# Shaping a minibinder against a bacterial nucleotidyltransferase domain

A tyrosine stands out from one helix of our target, a nucleotidyltransferase domain-containing protein from Bacillota. Around it lie acidic side chains, a few arginines and the strands of a sheet. The binder has 75 residues and three helices. All structures here are computed, and every change in binding is a prediction rather than a measurement.

Target sequence: MKLTRLEQEVLNQFVSHLGQVCPKQIRSVILYGSKARGDSTPDSDLDILLLVKDRRQIDRDKIYDFILDAELEHSIDISLSIYDAKEFDRMTRWQIPFAANVARDGEVLWRV

Starting binder: QPRPSRRRRRLIRRIVRRIARRGGFRRPRGLLALVRRVLGPDDDFEFNPPPDPNAPPNPDDDLYQLRRLLRRRNQ

That tyrosine is the target's Tyr64, and it faces the binder's helix 3. The binder's helix 1 faces the target's Asp43, Asp45 and Asp77, while the loop before helix 3 lies over the target's Phe98. Mutations always refer to the binder. Each trial alters the reference, meaning the best design so far, and is compared with it.

## Trial 1

When R14N, P57V and R72M are modeled, the complex is destabilized. Binder Arg14, on helix 1, forms salt bridges with target Asp43, Asp45 and Asp77, whereas the short, neutral asparagine only grazes Asp77. In the binder's loops, Val57 gives up proline's packing on target Met91 and Phe98, and Met72 trades a salt bridge to target Asp65 for contact with Leu68. Any of these could contribute.

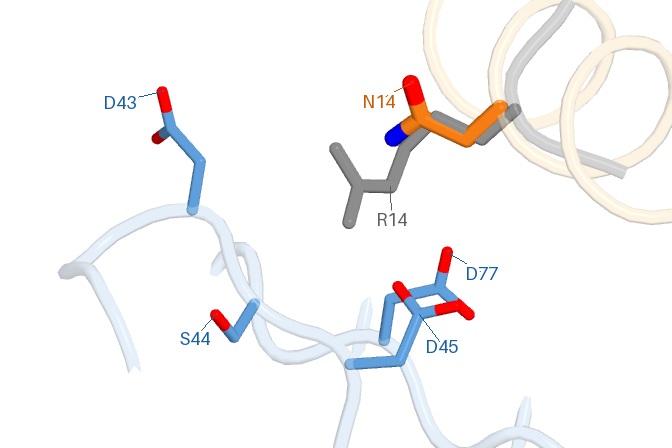
R14N beside target Asp43, Ser44, Asp45 and Asp77, with the old side chain gray, the new one orange and target residues blue. Only one of the repeated predictions is pictured each time, with dashes for its possible hydrogen bonds; the text goes by what most predictions agree on, which may be fewer bonds.

## Trial 2

With R14K, R37A and Q65R, predicted binding is essentially unaffected. Binder Lys14 keeps the salt bridges to target Asp45 and Asp77 and the hydrogen bond to the Asp43 backbone, so it appears to substitute for arginine. Binder Arg65 adds a salt bridge to target Glu71 without evident net benefit. Position 37, on helix 2, makes no lasting contact. The reference stays.

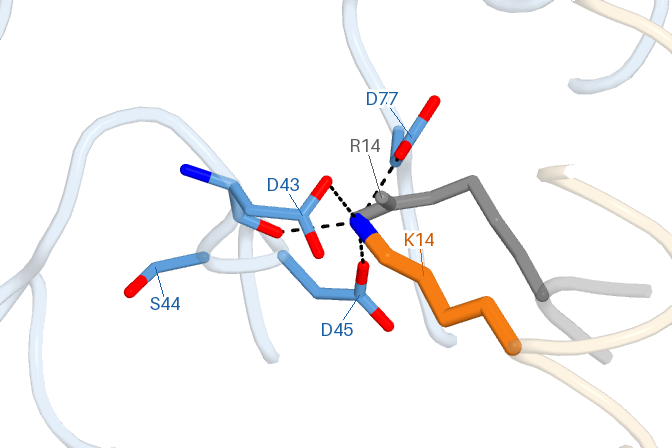
R14K with target Asp43, Ser44, Asp45 and Asp77.

## Trial 3

The predicted affinity conferred by R27M, Y64F and R68K exceeds that of the reference. On helix 3, binder Phe64 replaces a hydrogen bond to target Asp61 with packing, and still rests on target Arg60 and Tyr64. Binder Lys68 keeps the salt bridges to target Asp61 and Asp65 and extends its packing to Asp65 and Leu68. Loop position 27 stays off the interface. A snugger helix 3 is a plausible cause, though no mutation is isolated. All three are carried forward.

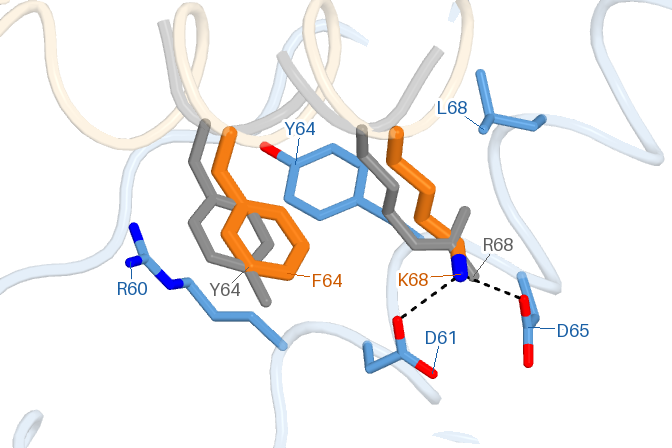
R68K and Y64F with target Arg60, Asp61, Tyr64, Asp65 and Leu68.

## Trial 4

R10Y, D61S and R72K likely make this a much looser binder. Binder Asp61, early in helix 3, pairs with target Arg55 and Arg60; serine finds hydrogen bonds but has no charge to offer them. Binder Tyr10 loses salt bridges to target Asp43 and Asp77, and Lys72 loses its hold on target Leu68 and Asp69. Charge pairing thus erodes across the interface.

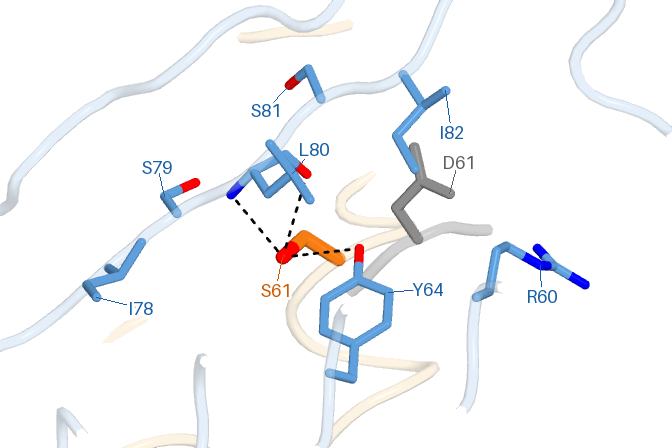
D61S with target Arg60, Tyr64 and the stretch from Ile78 to Ile82.

## Trial 5

For R8Y, R10F and P57V, the predicted effect on binding is unfavorable. Binder position 8 only brushes target Leu72, before and after. Binder Phe10 cannot make arginine's salt bridges to target Asp43 and Asp77, and Val57 again leaves target Met91 and Phe98. Proline's compact ring may both fit that nonpolar patch and steady the loop.

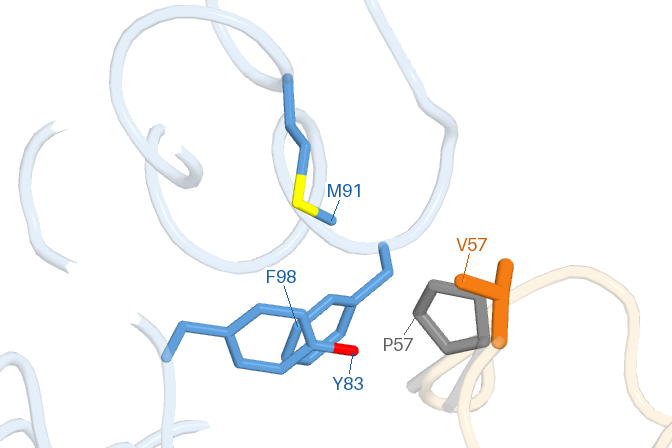
P57V with target Tyr83, Met91 and Phe98.

## Trial 6

When R18N, K68Y and L69Q are modeled, the complex is strongly destabilized. Binder Asn18, on helix 1, loses salt bridges to target Asp45 and Glu71. Binder Tyr68 hydrogen-bonds to target Asp65 but cannot replace lysine's charge pairing, and Gln69 scarcely meets target Leu68, where leucine packs. The acidic surface probably misses both positive charges.

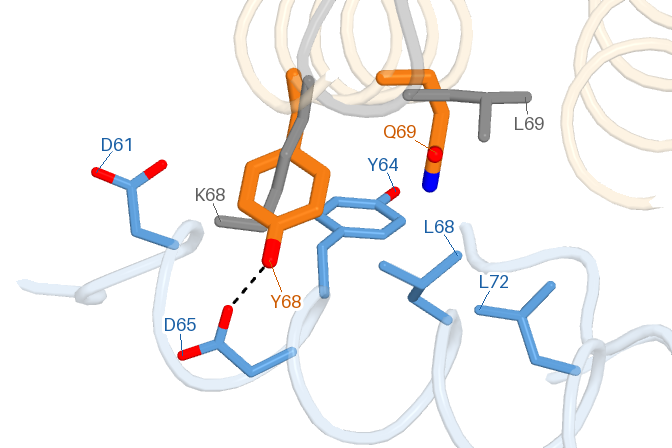
K68Y and L69Q with target Asp61, Tyr64, Asp65, Leu68 and Leu72.

## Trial 7

With N58G and F64L, predicted binding suffers greatly. Binder Asn58 packs against target Tyr83 and hydrogen-bonds to it through the backbone. Glycine does neither, perhaps because it loosens the loop. Binder Leu64 keeps contact with target Arg60 and Tyr64 but misses Asp61. Nearby, the binder's own Asp61 loses its salt bridge to target Arg55.

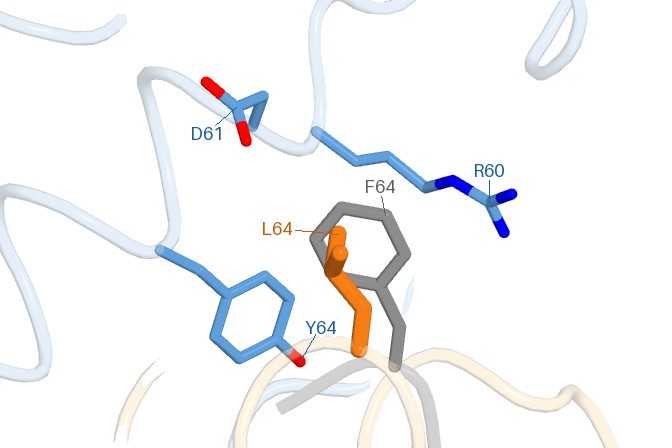
F64L with target Arg60, Asp61 and Tyr64.

## Trial 8

The predicted affinity conferred by L11W, R14I and R72L falls far below that of the reference. Binder Trp11 spreads over target Ile67, Leu68, Glu71 and Asp77, where leucine touches Glu71 and Leu72. However, binder Ile14 abandons the salt bridges to the aspartate cluster, and Leu72 makes no stable contact. Broader packing does not seem to repay the lost charges.

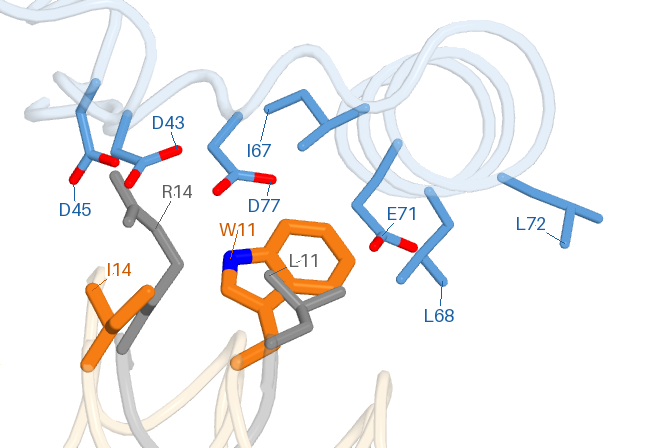
L11W and R14I with target Asp43, Asp45, Ile67, Leu68, Glu71, Leu72 and Asp77.

## Trial 9

L11F, R18M and R72M likely loosen binding a great deal. Binder Phe11 shifts from target Leu72 toward Asp77. Binder Met18 loses the salt bridges to target Asp45 and Glu71, while Met72 keeps target Leu68 but loses Asp69. Methionine offers much of arginine's length, so the missing charge is a reasonable suspect.

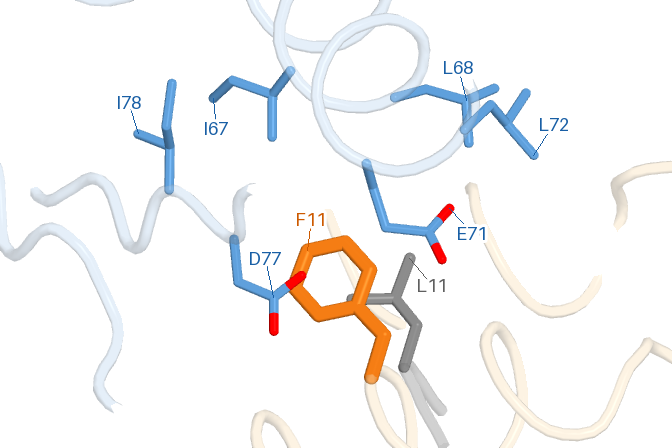
L11F with target Ile67, Leu68, Glu71, Leu72, Asp77 and Ile78.

## Trial 10

The pair N58K and D60S is predicted to be unfavorable for binding. Binder Lys58 preserves the contacts with target Tyr83 and adds a salt bridge to Glu87. Binder Ser60, on helix 3, has only hydrogen bonds to target Arg55 and Arg60, where aspartate forms salt bridges. That loss may outweigh the gain.

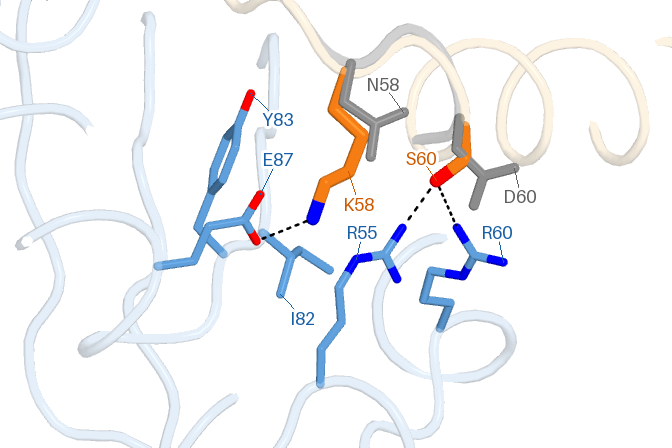
D60S and N58K with target Arg55, Arg60, Ile82, Tyr83 and Glu87.

## Trial 11

When R13K and Q65H are modeled, the complex is stabilized. Binder position 13 has no lasting contact, and His65, like glutamine, packs against target Tyr64 and Leu68 and hydrogen-bonds to Glu71. These contacts do not explain the gain. Elsewhere, binder Arg18 gains a hydrogen bond to target Ser79 and binder Leu69 reaches target Leu72, which may help. Both mutations join the reference.

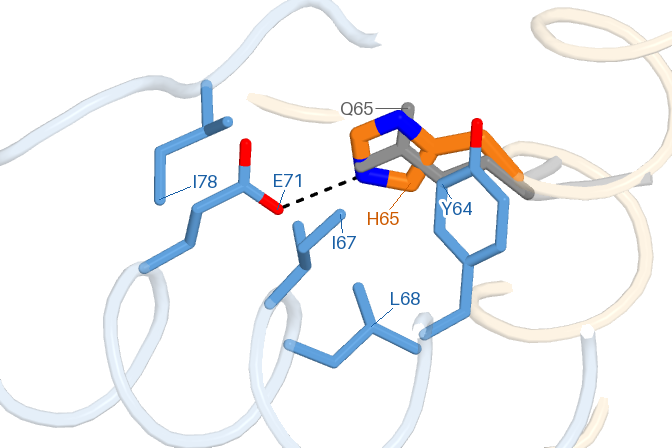
Q65H with target Tyr64, Ile67, Leu68, Glu71 and Ile78.

## Trial 12

With R14K and E46D, predicted binding is about the same. Binder Lys14 loses the salt bridge to target Asp43 but holds its backbone and pairs with Asp45 and Asp77, which apparently suffices. Binder loop position 46 is off the interface. The reference stays.

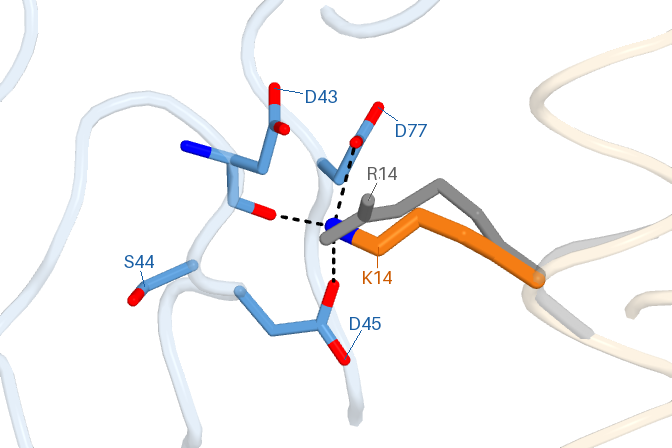
R14K beside target Asp43, Ser44, Asp45 and Asp77.

## Trial 13

The predicted affinity conferred by P56T, N58M and H65L trails far behind that of the reference. In the binder's loop, Thr56 keeps target Phe98 but loses Ser81, and Met58 loses the backbone hydrogen bond to target Tyr83. Binder Leu65 adds packing on target Ile67 but cannot hydrogen-bond to Glu71. Both loop shape and polar contacts may matter here.

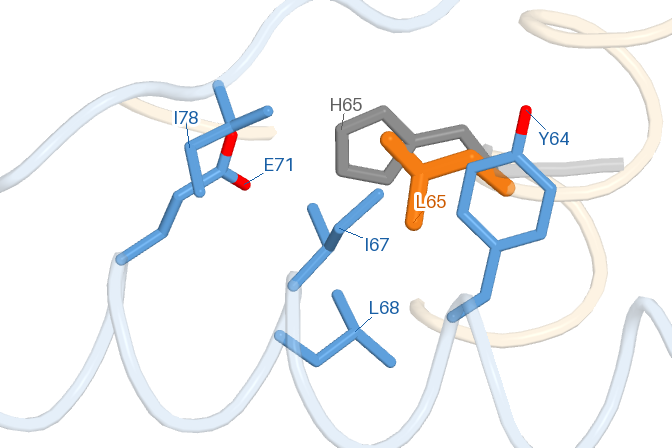
H65L with target Tyr64, Ile67, Leu68, Glu71 and Ile78.

## Trial 14

R7Y, P56R and F64V likely make a looser binder. Binder Tyr7, on helix 1, exchanges a salt bridge to target Asp77 for packing and hydrogen bonds. Binder Arg56 reaches target Tyr32, Asp47, Ser79 and Ser81, but neighboring Asn58 loses its hydrogen bond to target Tyr83. Binder Val64 misses target Asp61. So many new contacts make the decline hard to explain, and they do not guarantee a better design.

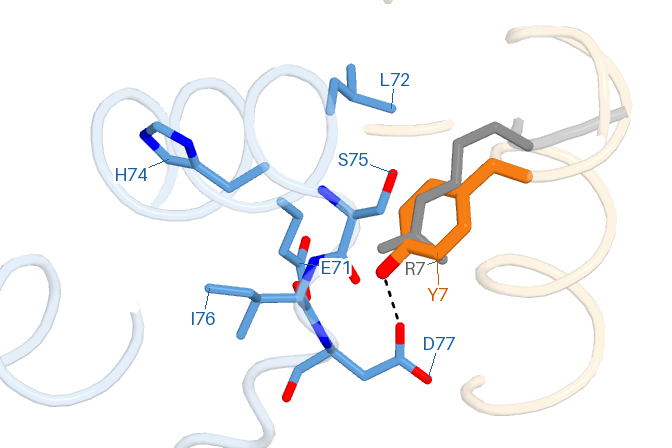
R7Y with target Glu71, Leu72, His74, Ser75, Ile76 and Asp77.

## Trial 15

For R14Y, P56L and H65I, the predicted effect is strongly unfavorable. The mutations remove side chains that engage the target's aspartate cluster, Phe98 and Glu71, respectively. The binder cannot be placed reliably, so we cannot say what the replacements touch.

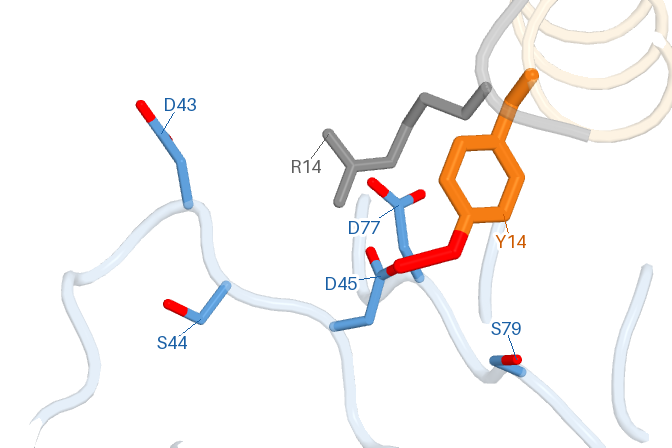
R14Y with target Asp43, Ser44, Asp45, Asp77 and Ser79.

## Trial 16

When R14Y, F64W and H65Y are modeled, the complex is greatly destabilized. Binder Tyr14 merely skims target Asp45, leaving the aspartates without this charged partner. Binder Trp64 has the same neighbors as phenylalanine, while Tyr65 loses the hydrogen bond to target Glu71. Binder Asp60 and Asp61 also lose some pairing with the target's arginines, possibly because the larger rings shift helix 3.

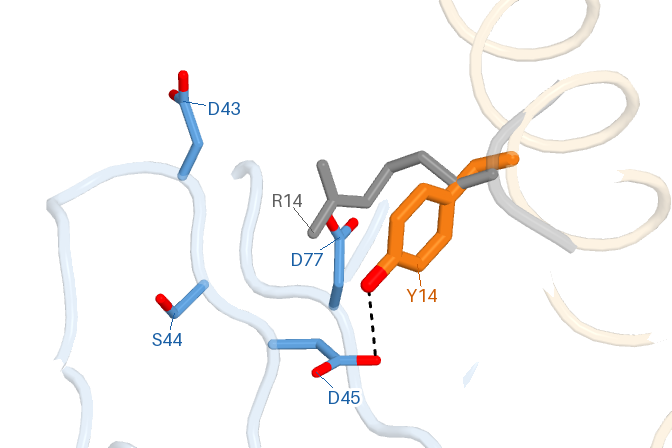
R14Y beside target Asp43, Ser44, Asp45 and Asp77.

## Trial 17

With R8Q and R14K, predicted binding is largely unchanged. Binder position 8 remains at the fringe, near target Leu72, and Lys14 again pairs with target Asp45 and Asp77. Helix 3 loses some packing on target Leu68 and Leu72 without clear cost. The reference stays.

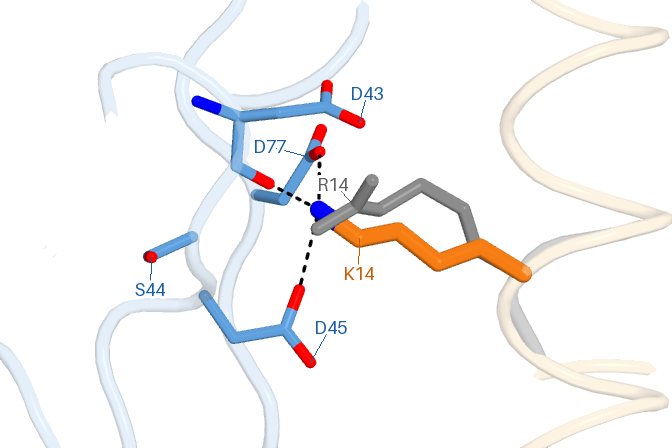
R14K among target Asp43, Ser44, Asp45 and Asp77.

## Trial 18

The predicted affinity conferred by A55K, D61W and R72L is far below that of the reference. No trustworthy arrangement of the complex emerges. In the reference, binder Ala55 grazes target Phe98, binder Asp61 fits against target Arg55, Arg60, Tyr64 and Ile82, and binder Arg72 pairs with target Asp65 and Asp69. Tryptophan may be too bulky for position 61, and it also removes the charge.

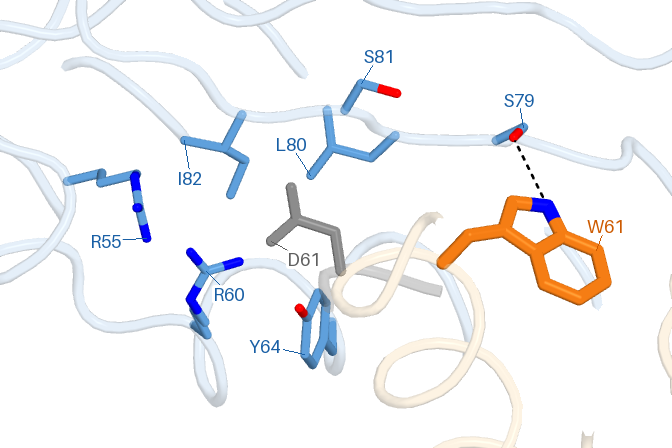
D61W with target Arg55, Arg60, Tyr64 and the stretch from Ser79 to Ile82.

## Trial 19

R3Q and R14K likely leave binding neither tighter nor looser. Binder position 3, near the N-terminus, makes no lasting contact. Binder Lys14 once more holds target Asp45, Asp77 and the Asp43 backbone, consistent with a need for a long, positive side chain. The reference stays.

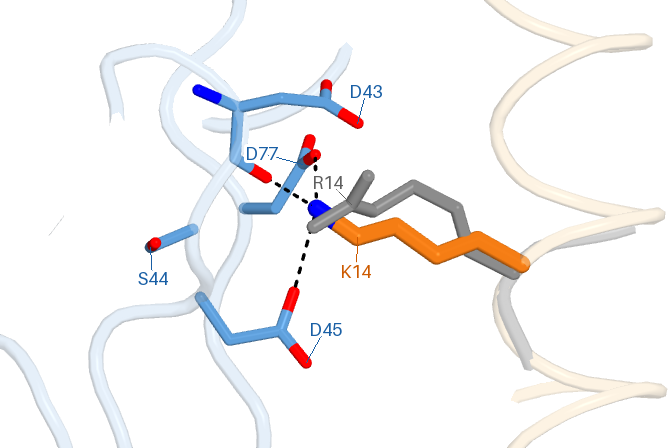
R14K facing target Asp43, Ser44, Asp45 and Asp77.

## What this target wants

The best design comes from trial 11 and carries R13K, R27M, Y64F, Q65H and R68K. It is predicted to bind far better than the start, with a confidently modeled interface.

Final binder: QPRPSRRRRRLIKRIVRRIARRGGFRMPRGLLALVRRVLGPDDDFEFNPPPDPNAPPNPDDDLFHLRKLLRRRNQ

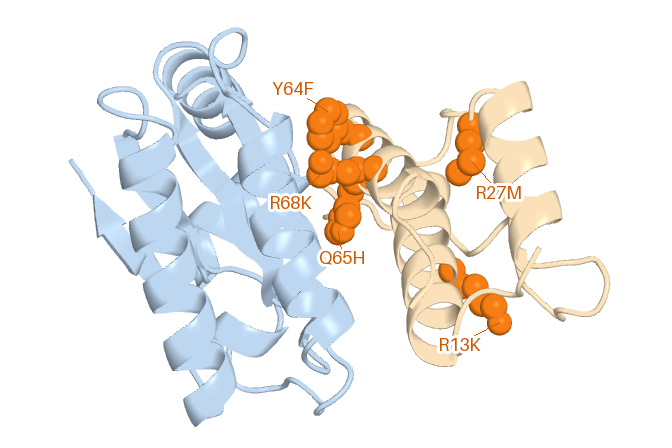
The final complex, with the target pale blue, the binder pale orange and side chains that differ from the start as orange spheres.

Because mutations come in groups, preferences at single positions are inferences. On the binder's helix 1, the predictions favor positive charge facing target Asp43, Asp45 and Asp77: arginine or lysine at 14, and arginine at 7, 10 and 18. Leucine suits position 11. In the loop, they favor binder Pro56 and Pro57 over target Phe98, with Asn58 against target Tyr83.

On helix 3, the predictions favor aspartates at 60 and 61 to meet target Arg55 and Arg60. Binder Phe64, His65 and Lys68 surround target Tyr64, with histidine also hydrogen-bonding to target Glu71. Binder Leu69 covers target Leu68, and binder Arg72 pairs with target Asp65 and Asp69.

The predictions argue against neutralizing these charges, replacing the loop prolines, or trading Phe64 for a smaller aliphatic side chain. Added bulk does not rescue any modeled design that gives up its salt bridges.